Q: The target is a LuxR family transcriptional regulator from Pseudomonas endophytica: MHQPQSVTSGQSTRRTKQIQNSEISVSAIKLTPKEKEVLAWGAMGKTSWEIALILKCTESGVNFHFGNIRHKFGVSSRASALIKATALGLVTPY

The starting binder is a nanobody, numbered sequentially along its chain: DVQLQASGGGSVQAGGSLRLSCVASQNISGIGLFGWYRQVPGSQRERVALIYKDSTKYAGSVEGRFTISRDNAKNSIYLQMNNLKPEDSAVYYCRASDRRSYWGQGTQVTVSS

Modelled complex:
């Protein structure tokens, strides 16, 4: 199976277009618009309760999106998902 | 870094009111998210209230009794606590969250029956 656990090097800055161009072929990860929003706020250190307020949705909905993100990244924790997202250039950590 | 100073705690009888204040060391108009949390000894710190721009959110146990508000001109966040119950006794902490999380020192609230 050709799904690397670690990110290819060279992606240190956030680029929203990375998901849609040729660099995406390395990971093949496709996030929905809501998953992108949730991931971005998580990378800024917000909890699910806080993200729910920011996005005007339920905490359960935020947790559901983080679950889908973990599954798509092949990781078991939110922390690991954020690390992988940073390495892929999908978010800028603080 | 933002430094936060919480005050306004004290002792009050059940059914009473208190107003907590949290003063920031810097201009808070650019910080979008503030909250109040509380902790009793031996327990996890629990959420109480959040404010983001014009929107607020409360833990179910305090909804209808507590009100969070902000005053950007005074660099302050408030928690108005009405109809206090013994179960509300705790150390209350304020939180500011932008790119990083900042916590104030706690202020003790004690509600006697």

A: All structures here, and all verdicts on whether binding improves, weakens or holds, are computed rather than measured.

Q: What does Y58N in the binder's CDR2 do?

A: Tyr58 only grazes target Trp49. The replacement comes out ahead in the prediction and becomes the reference, the best design so far and the base for further changes. Asn58 has equally little contact with Trp49, so the contacts do not explain the gain.

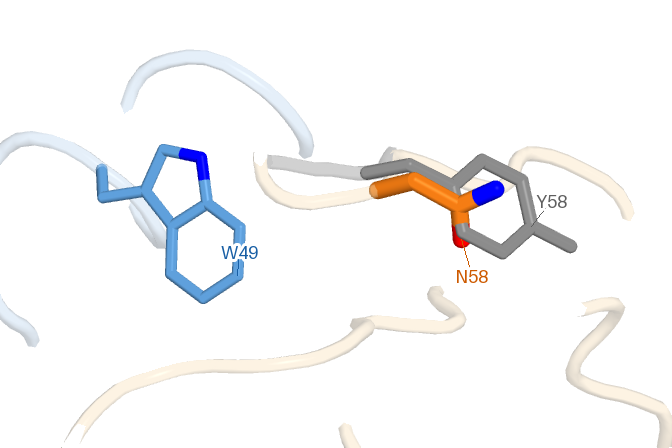
Y58N beside target Trp49, with the old side chain gray, the new one orange and the target blue. These views use one predicted model apiece and draw its polar contacts as dashes; some don't hold up in repeat predictions, and the text doesn't count them.

Q: What about L50I, also in CDR2?

A: Leu50 rests against target Trp49, Glu50 and Leu53. The replacement is predicted to be neutral, and the reference stays. Ile50 meets the same three residues, as suits a hydrophobic side chain of equal size, although binder Arg99 loses its contact with target Met44.

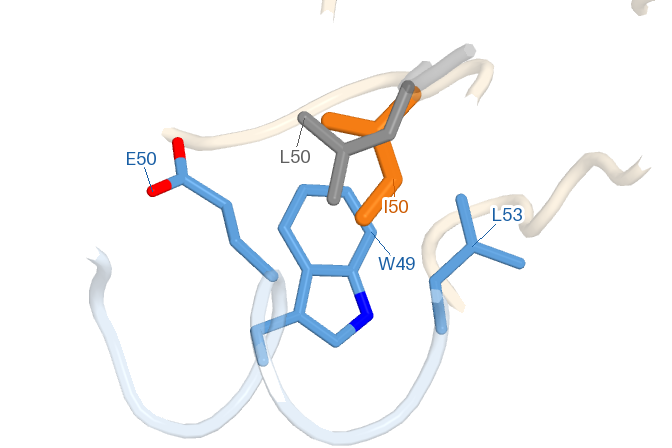
L50I with target Trp49, Glu50 and Leu53.

Q: How do G32D, K57R and R99K fare together?

A: Gly32 in CDR1 has no stable contact, Lys57 in CDR2 lies against target Trp49 and Leu53, and Arg99 in CDR3 against target Met44 and Tyr94. The combination scores above the reference, and all three replacements are carried forward.

Asp32 also lacks a stable partner, and Lys99 keeps the arginine's contacts. Arg57 leaves Trp49, stays on Leu53 and hydrogen-bonds to the backbone of target Cys57. Arginine's long reach and several hydrogen-bond donors may help there, but this step cannot assign credit to any one replacement.

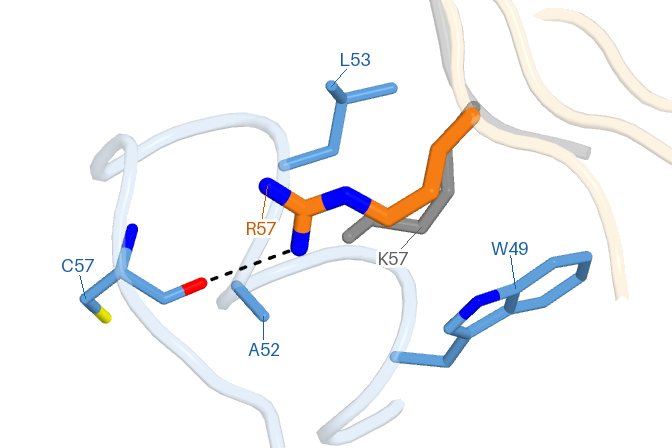
K57R with target Trp49, Ala52, Leu53 and Cys57.

Q: What happens with Y52I?

A: Tyr52, in CDR2, sits against Leu53 and Ile54 on a target helix. The variant is a far poorer predicted binder and is dropped. It has no reliably modelled placement on the target. Perhaps isoleucine cannot cover that hydrophobic patch as the broad ring does.

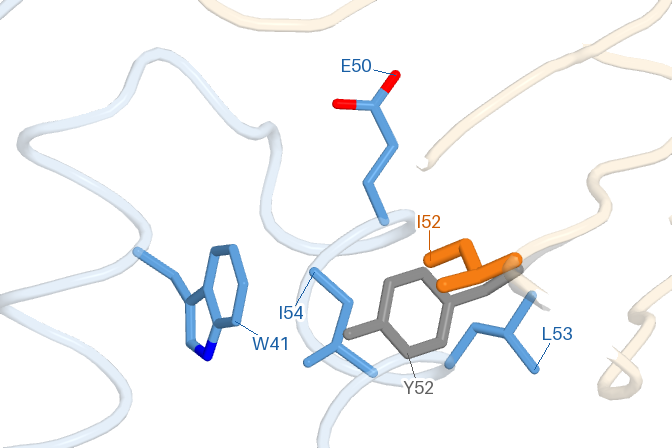
Y52I with target Trp41, Glu50, Leu53 and Ile54.

Q: And T56L?

A: Thr56, in CDR2, only brushes target Leu53. The replacement is computed to be unfavorable and is not kept. Leu56 remains at the margin, though binder Ser55 now settles against Leu53. The contacts give no clear cause; leaving a larger hydrophobic group unburied is one possible cost.

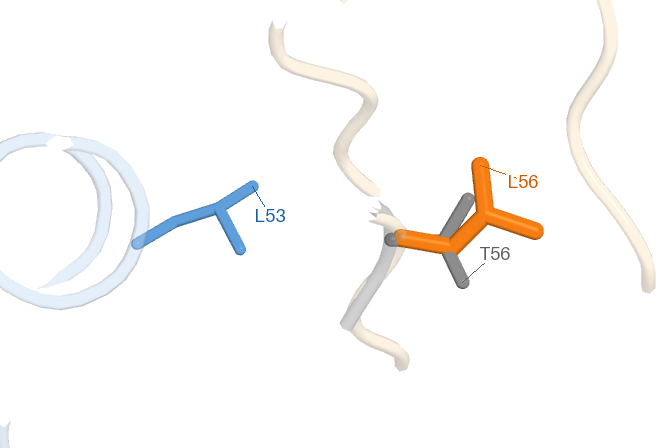
T56L beside target Leu53.

Q: What does T56N do at the same position?

A: It replaces that same threonine at the edge of target Leu53, and scores about level with the reference, which keeps Thr56. Asn56 hardly reaches the target either, and binder Tyr37 loses its hydrogen bond to target Glu50 without evident penalty. A small polar residue seems to suit position 56 better than leucine.

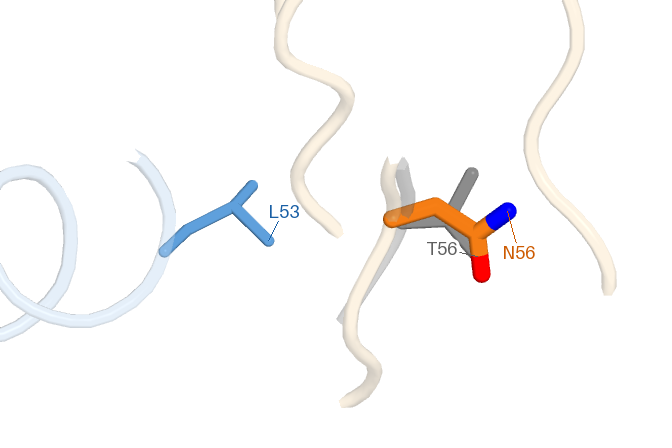
T56N beside target Leu53.

Q: What comes of combining L33Y, L50M and R95S?

A: Leu33 in CDR1 touches target Lys46 and Glu50, Leu50 covers target Trp49, Glu50 and Leu53, and Arg95 in CDR3 forms a salt bridge with that same glutamate. This step comes out far behind in the prediction, and none of it is retained.

Tyr33 reaches target Trp41, Lys46 and Ile54 and hydrogen-bonds to Glu50, Met50 keeps the leucine's partners, and Ser95 has no lasting contact. Elsewhere, binder Arg47 loses its salt bridge to target Glu59, and binder Arg57 moves its backbone hydrogen bond from target Cys57 to Trp49. Binder Tyr52 trades target Leu53 for Trp41, while binder Ser55 picks up Leu53. Losing the salt bridges may outweigh the new packing, but the three effects cannot be separated.

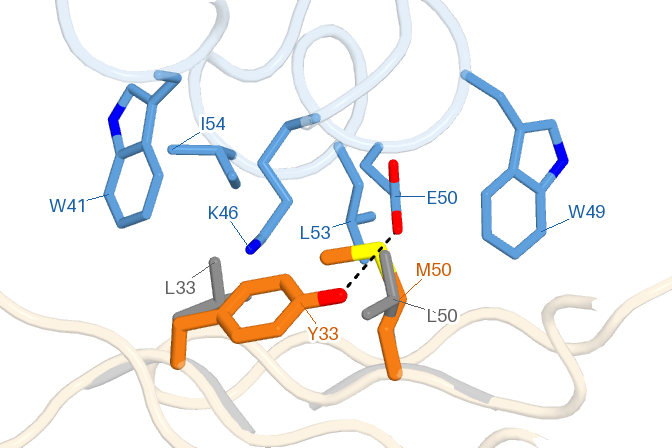
L50M and L33Y with target Trp41, Lys46, Trp49, Glu50, Leu53 and Ile54, the old binder overlaid on the new pose.

Q: How about L33H, A59W and K99M in one step?

A: Leu33 lies against target Lys46 and Glu50, Ala59 in CDR2 skims target Trp49, and Lys99 meets target Met44 and Tyr94. Together the replacements are predicted to be strongly deleterious, so the reference stands. No dependable bound arrangement emerges, which leaves both the new contacts and the responsible change unknown.

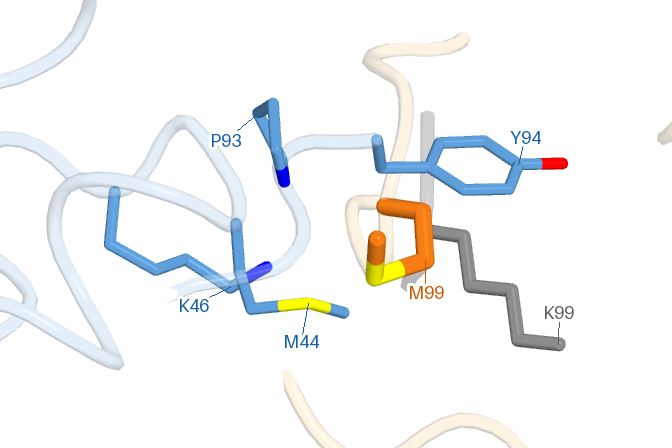
K99M with target Met44, Lys46, Pro93 and Tyr94, the variant overlaid on the earlier design's pose.

Q: What does L50W give?

A: Leu50 sits on the helical surface formed by target Trp49, Glu50 and Leu53. Tryptophan scores far below it and is discarded. The variant cannot be placed on the target with confidence. Since isoleucine is tolerated here, the likely problem is too little room for an indole ring.

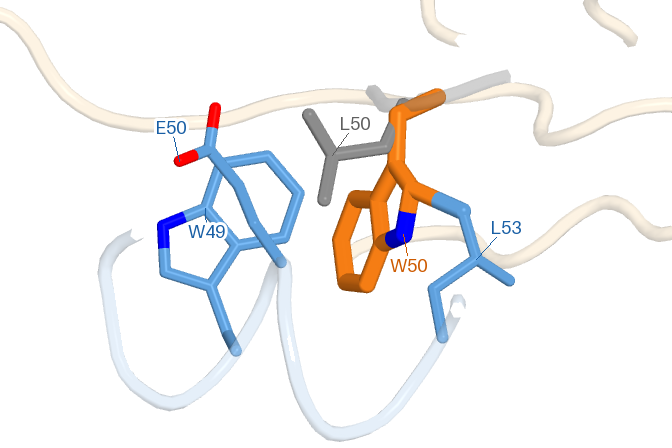
L50W with target Trp49, Glu50 and Leu53.

Q: And I51A with R95Y and S97D?

A: Ile51 in CDR2 has marginal contact with target Leu53. In CDR3, Arg95 pairs with target Glu50 and Ser97 hydrogen-bonds to target Lys46. The set is computed to be highly unfavorable and is left behind. Its binding geometry is uncertain. This is another combination that removes the positive charge at position 95, which is suggestive, though neither step isolates that loss.

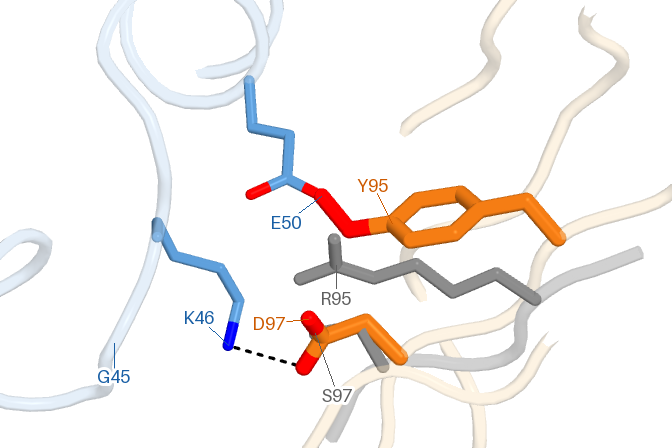
R95Y and S97D with target Gly45, Lys46 and Glu50.

Q: What is the effect of S55D?

A: Ser55, in CDR2, lightly touches target Leu53 and Lys56. Predicted binding is essentially unchanged, and serine stays. Asp55 does form a salt bridge with Lys56, but at the rim of an interface such a pair may only repay the cost of pulling both charges away from water.

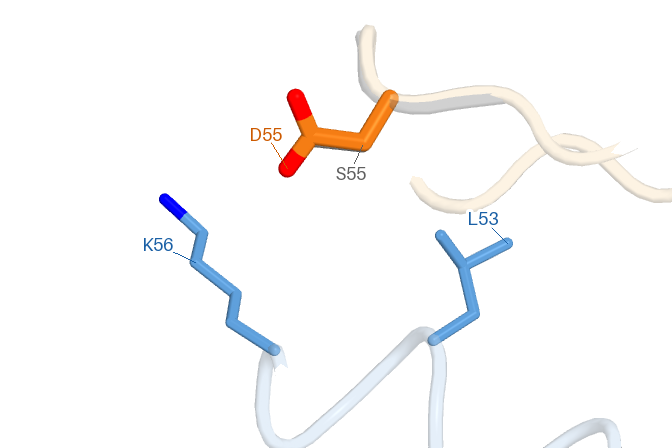
S55D with target Leu53 and Lys56.

Q: How does Y52V compare with the reference?

A: Tyr52 covers target Leu53 and Ile54. With valine, the design comes out far behind in the prediction and is set aside. Val52 still touches both residues, and binder Leu33 even gains contact with Ile54, so the list of partners does not explain the drop. Taken with Y52I, it suggests that a smaller branched side chain cannot stand in for tyrosine's size and shape.

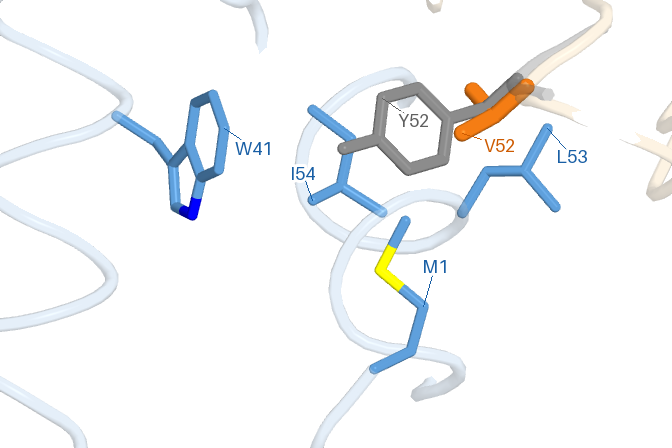
Y52V with target Met1, Trp41, Leu53 and Ile54.

Q: What about S55V?

A: Ser55 is just within reach of target Leu53 and Lys56. The valine variant is a poorer predicted binder and is not adopted. Val55 makes fuller contact with Leu53, so added packing is no guarantee of a gain. Possibly this loop position prefers a polar side chain or accommodates branching near the backbone badly.

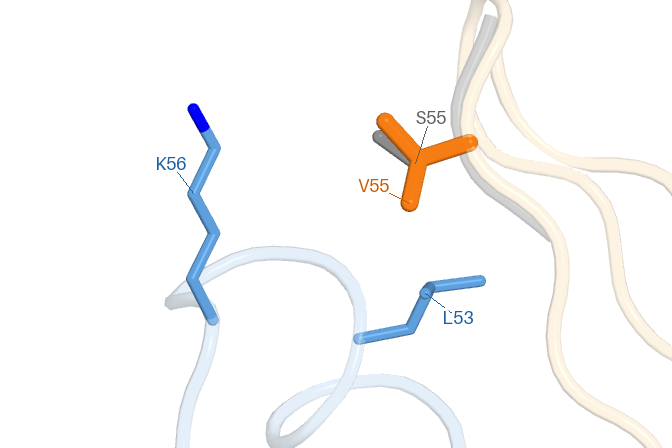
S55V with target Leu53 and Lys56.

Q: What does K99L do in CDR3?

A: Lys99 leans on target Met44 and Tyr94. The replacement is predicted to be neutral, and the reference keeps lysine. Leu99 holds on to Met44 alone, which suggests that neither the positive charge nor the Tyr94 contact is essential.

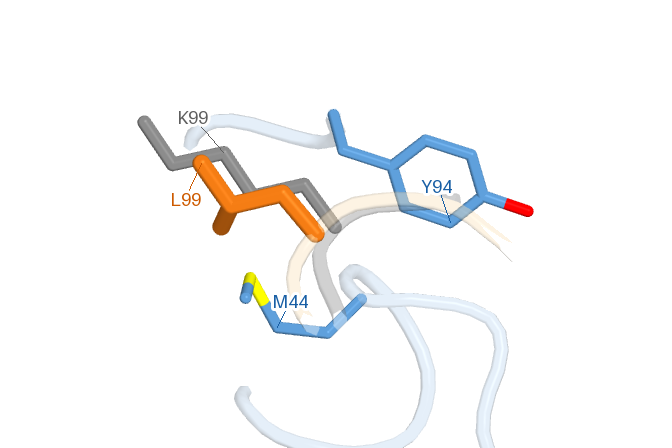
K99L with target Met44 and Tyr94.

Q: And R57I?

A: Arg57 lies along target Leu53 and hydrogen-bonds to the backbone of target Cys57. Isoleucine scores below it, so arginine remains. Ile57 touches target Trp49 and Leu53, as the original lysine does, but its side chain cannot donate a hydrogen bond. That supports the idea that reaching Cys57 is worth more here than touching Trp49.

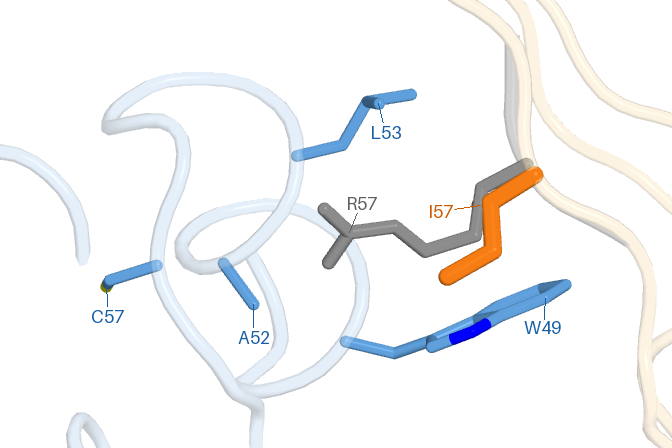
R57I with target Trp49, Ala52, Leu53 and Cys57.

Q: How does S55K fare?

A: Ser55 makes only glancing contact with target Leu53 and Lys56. The replacement is predicted to be deleterious and is dropped. Lys55 lies against Lys56, bringing two positive charges close, and repulsion is the likely cost. This fits the tolerance of aspartate at the same spot.

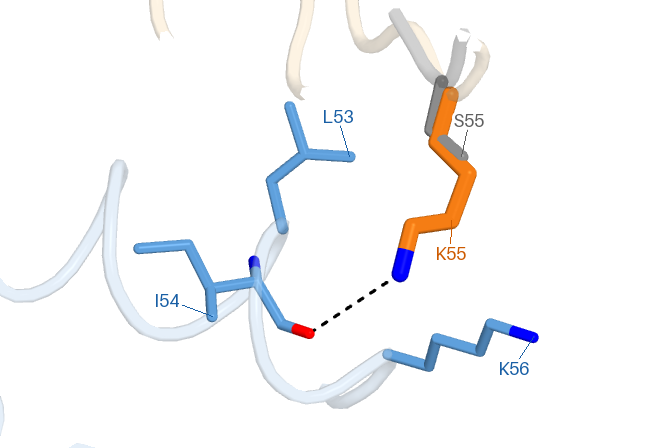
S55K with target Leu53, Ile54 and Lys56.

Q: What happens with R95K?

A: Arg95 forms a salt bridge with target Glu50. The replacement is computed to be favorable and joins the reference. Lys95 preserves the bridge. Its smaller charged tip may fit the space better, although the contacts alone do not account for the difference.

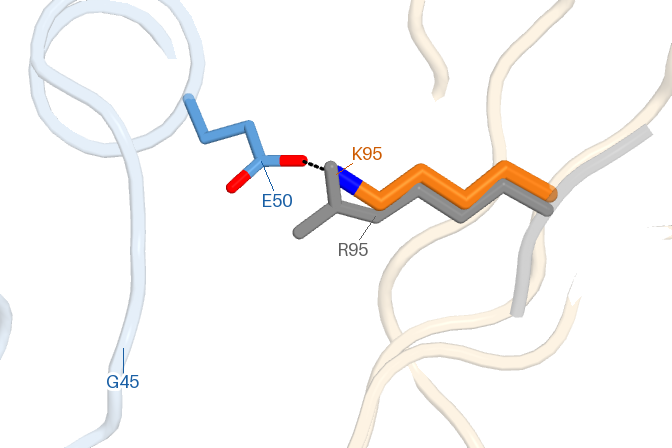
R95K with target Gly45 and Glu50.

Q: Which design is best overall?

A: The one carrying G32D, K57R, Y58N, R95K and R99K. It is a far better predicted binder than the start, and its interface is modelled with confidence.

Its sequence is: DVQLQASGGGSVQAGGSLRLSCVASQNISGIDLFGWYRQVPGSQRERVALIYKDSTRNAGSVEGRFTISRDNAKNSIYLQMNNLKPEDSAVYYCKASDKRSYWGQGTQVTVSS

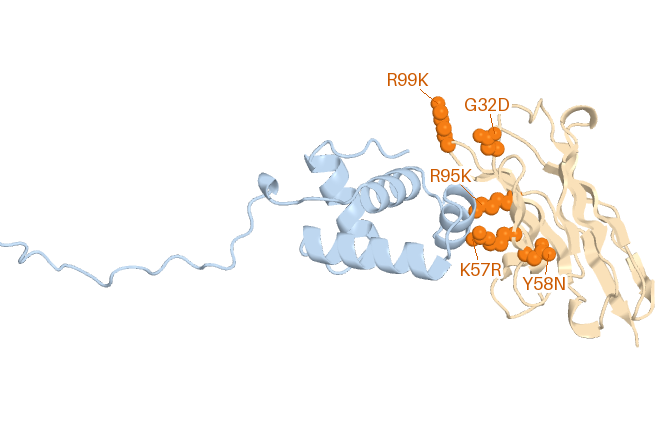
The whole final complex, with the target pale blue, the binder pale orange and the side chains that differ from the start as orange spheres.

Q: What does this target want from a binder?

A: The predictions favor well-fitted hydrophobic cover for target Trp49, Leu53 and Ile54. On the binder, that means leucine or isoleucine at position 50 and tyrosine at 52, with framework Tyr37 and Arg47 also lying against Trp49. Binder Leu33 adds packing on target Lys46 and Glu50.

Around that patch, they favor polar partners. Binder position 95 does best with lysine facing target Glu50, and position 57 with arginine reaching the backbone of target Cys57. The best design also pairs binder Arg47 with target Glu59, and binder Ser97 and Asp98 hydrogen-bond to target Lys46, the latter through a backbone bond, though none of these is tested alone. Asparagine is preferred to tyrosine at binder position 58 for unclear reasons. There is some latitude at 99 (lysine or leucine), 55 (serine or aspartate) and 56 (threonine or asparagine).

Among single replacements, the predictions most disfavor shrinking Tyr52 to isoleucine or valine and enlarging Leu50 to tryptophan. They also go against the aliphatic replacements tried at 55, 56 and 57, a lysine beside target Lys56, and combinations that remove the positive charge at 95.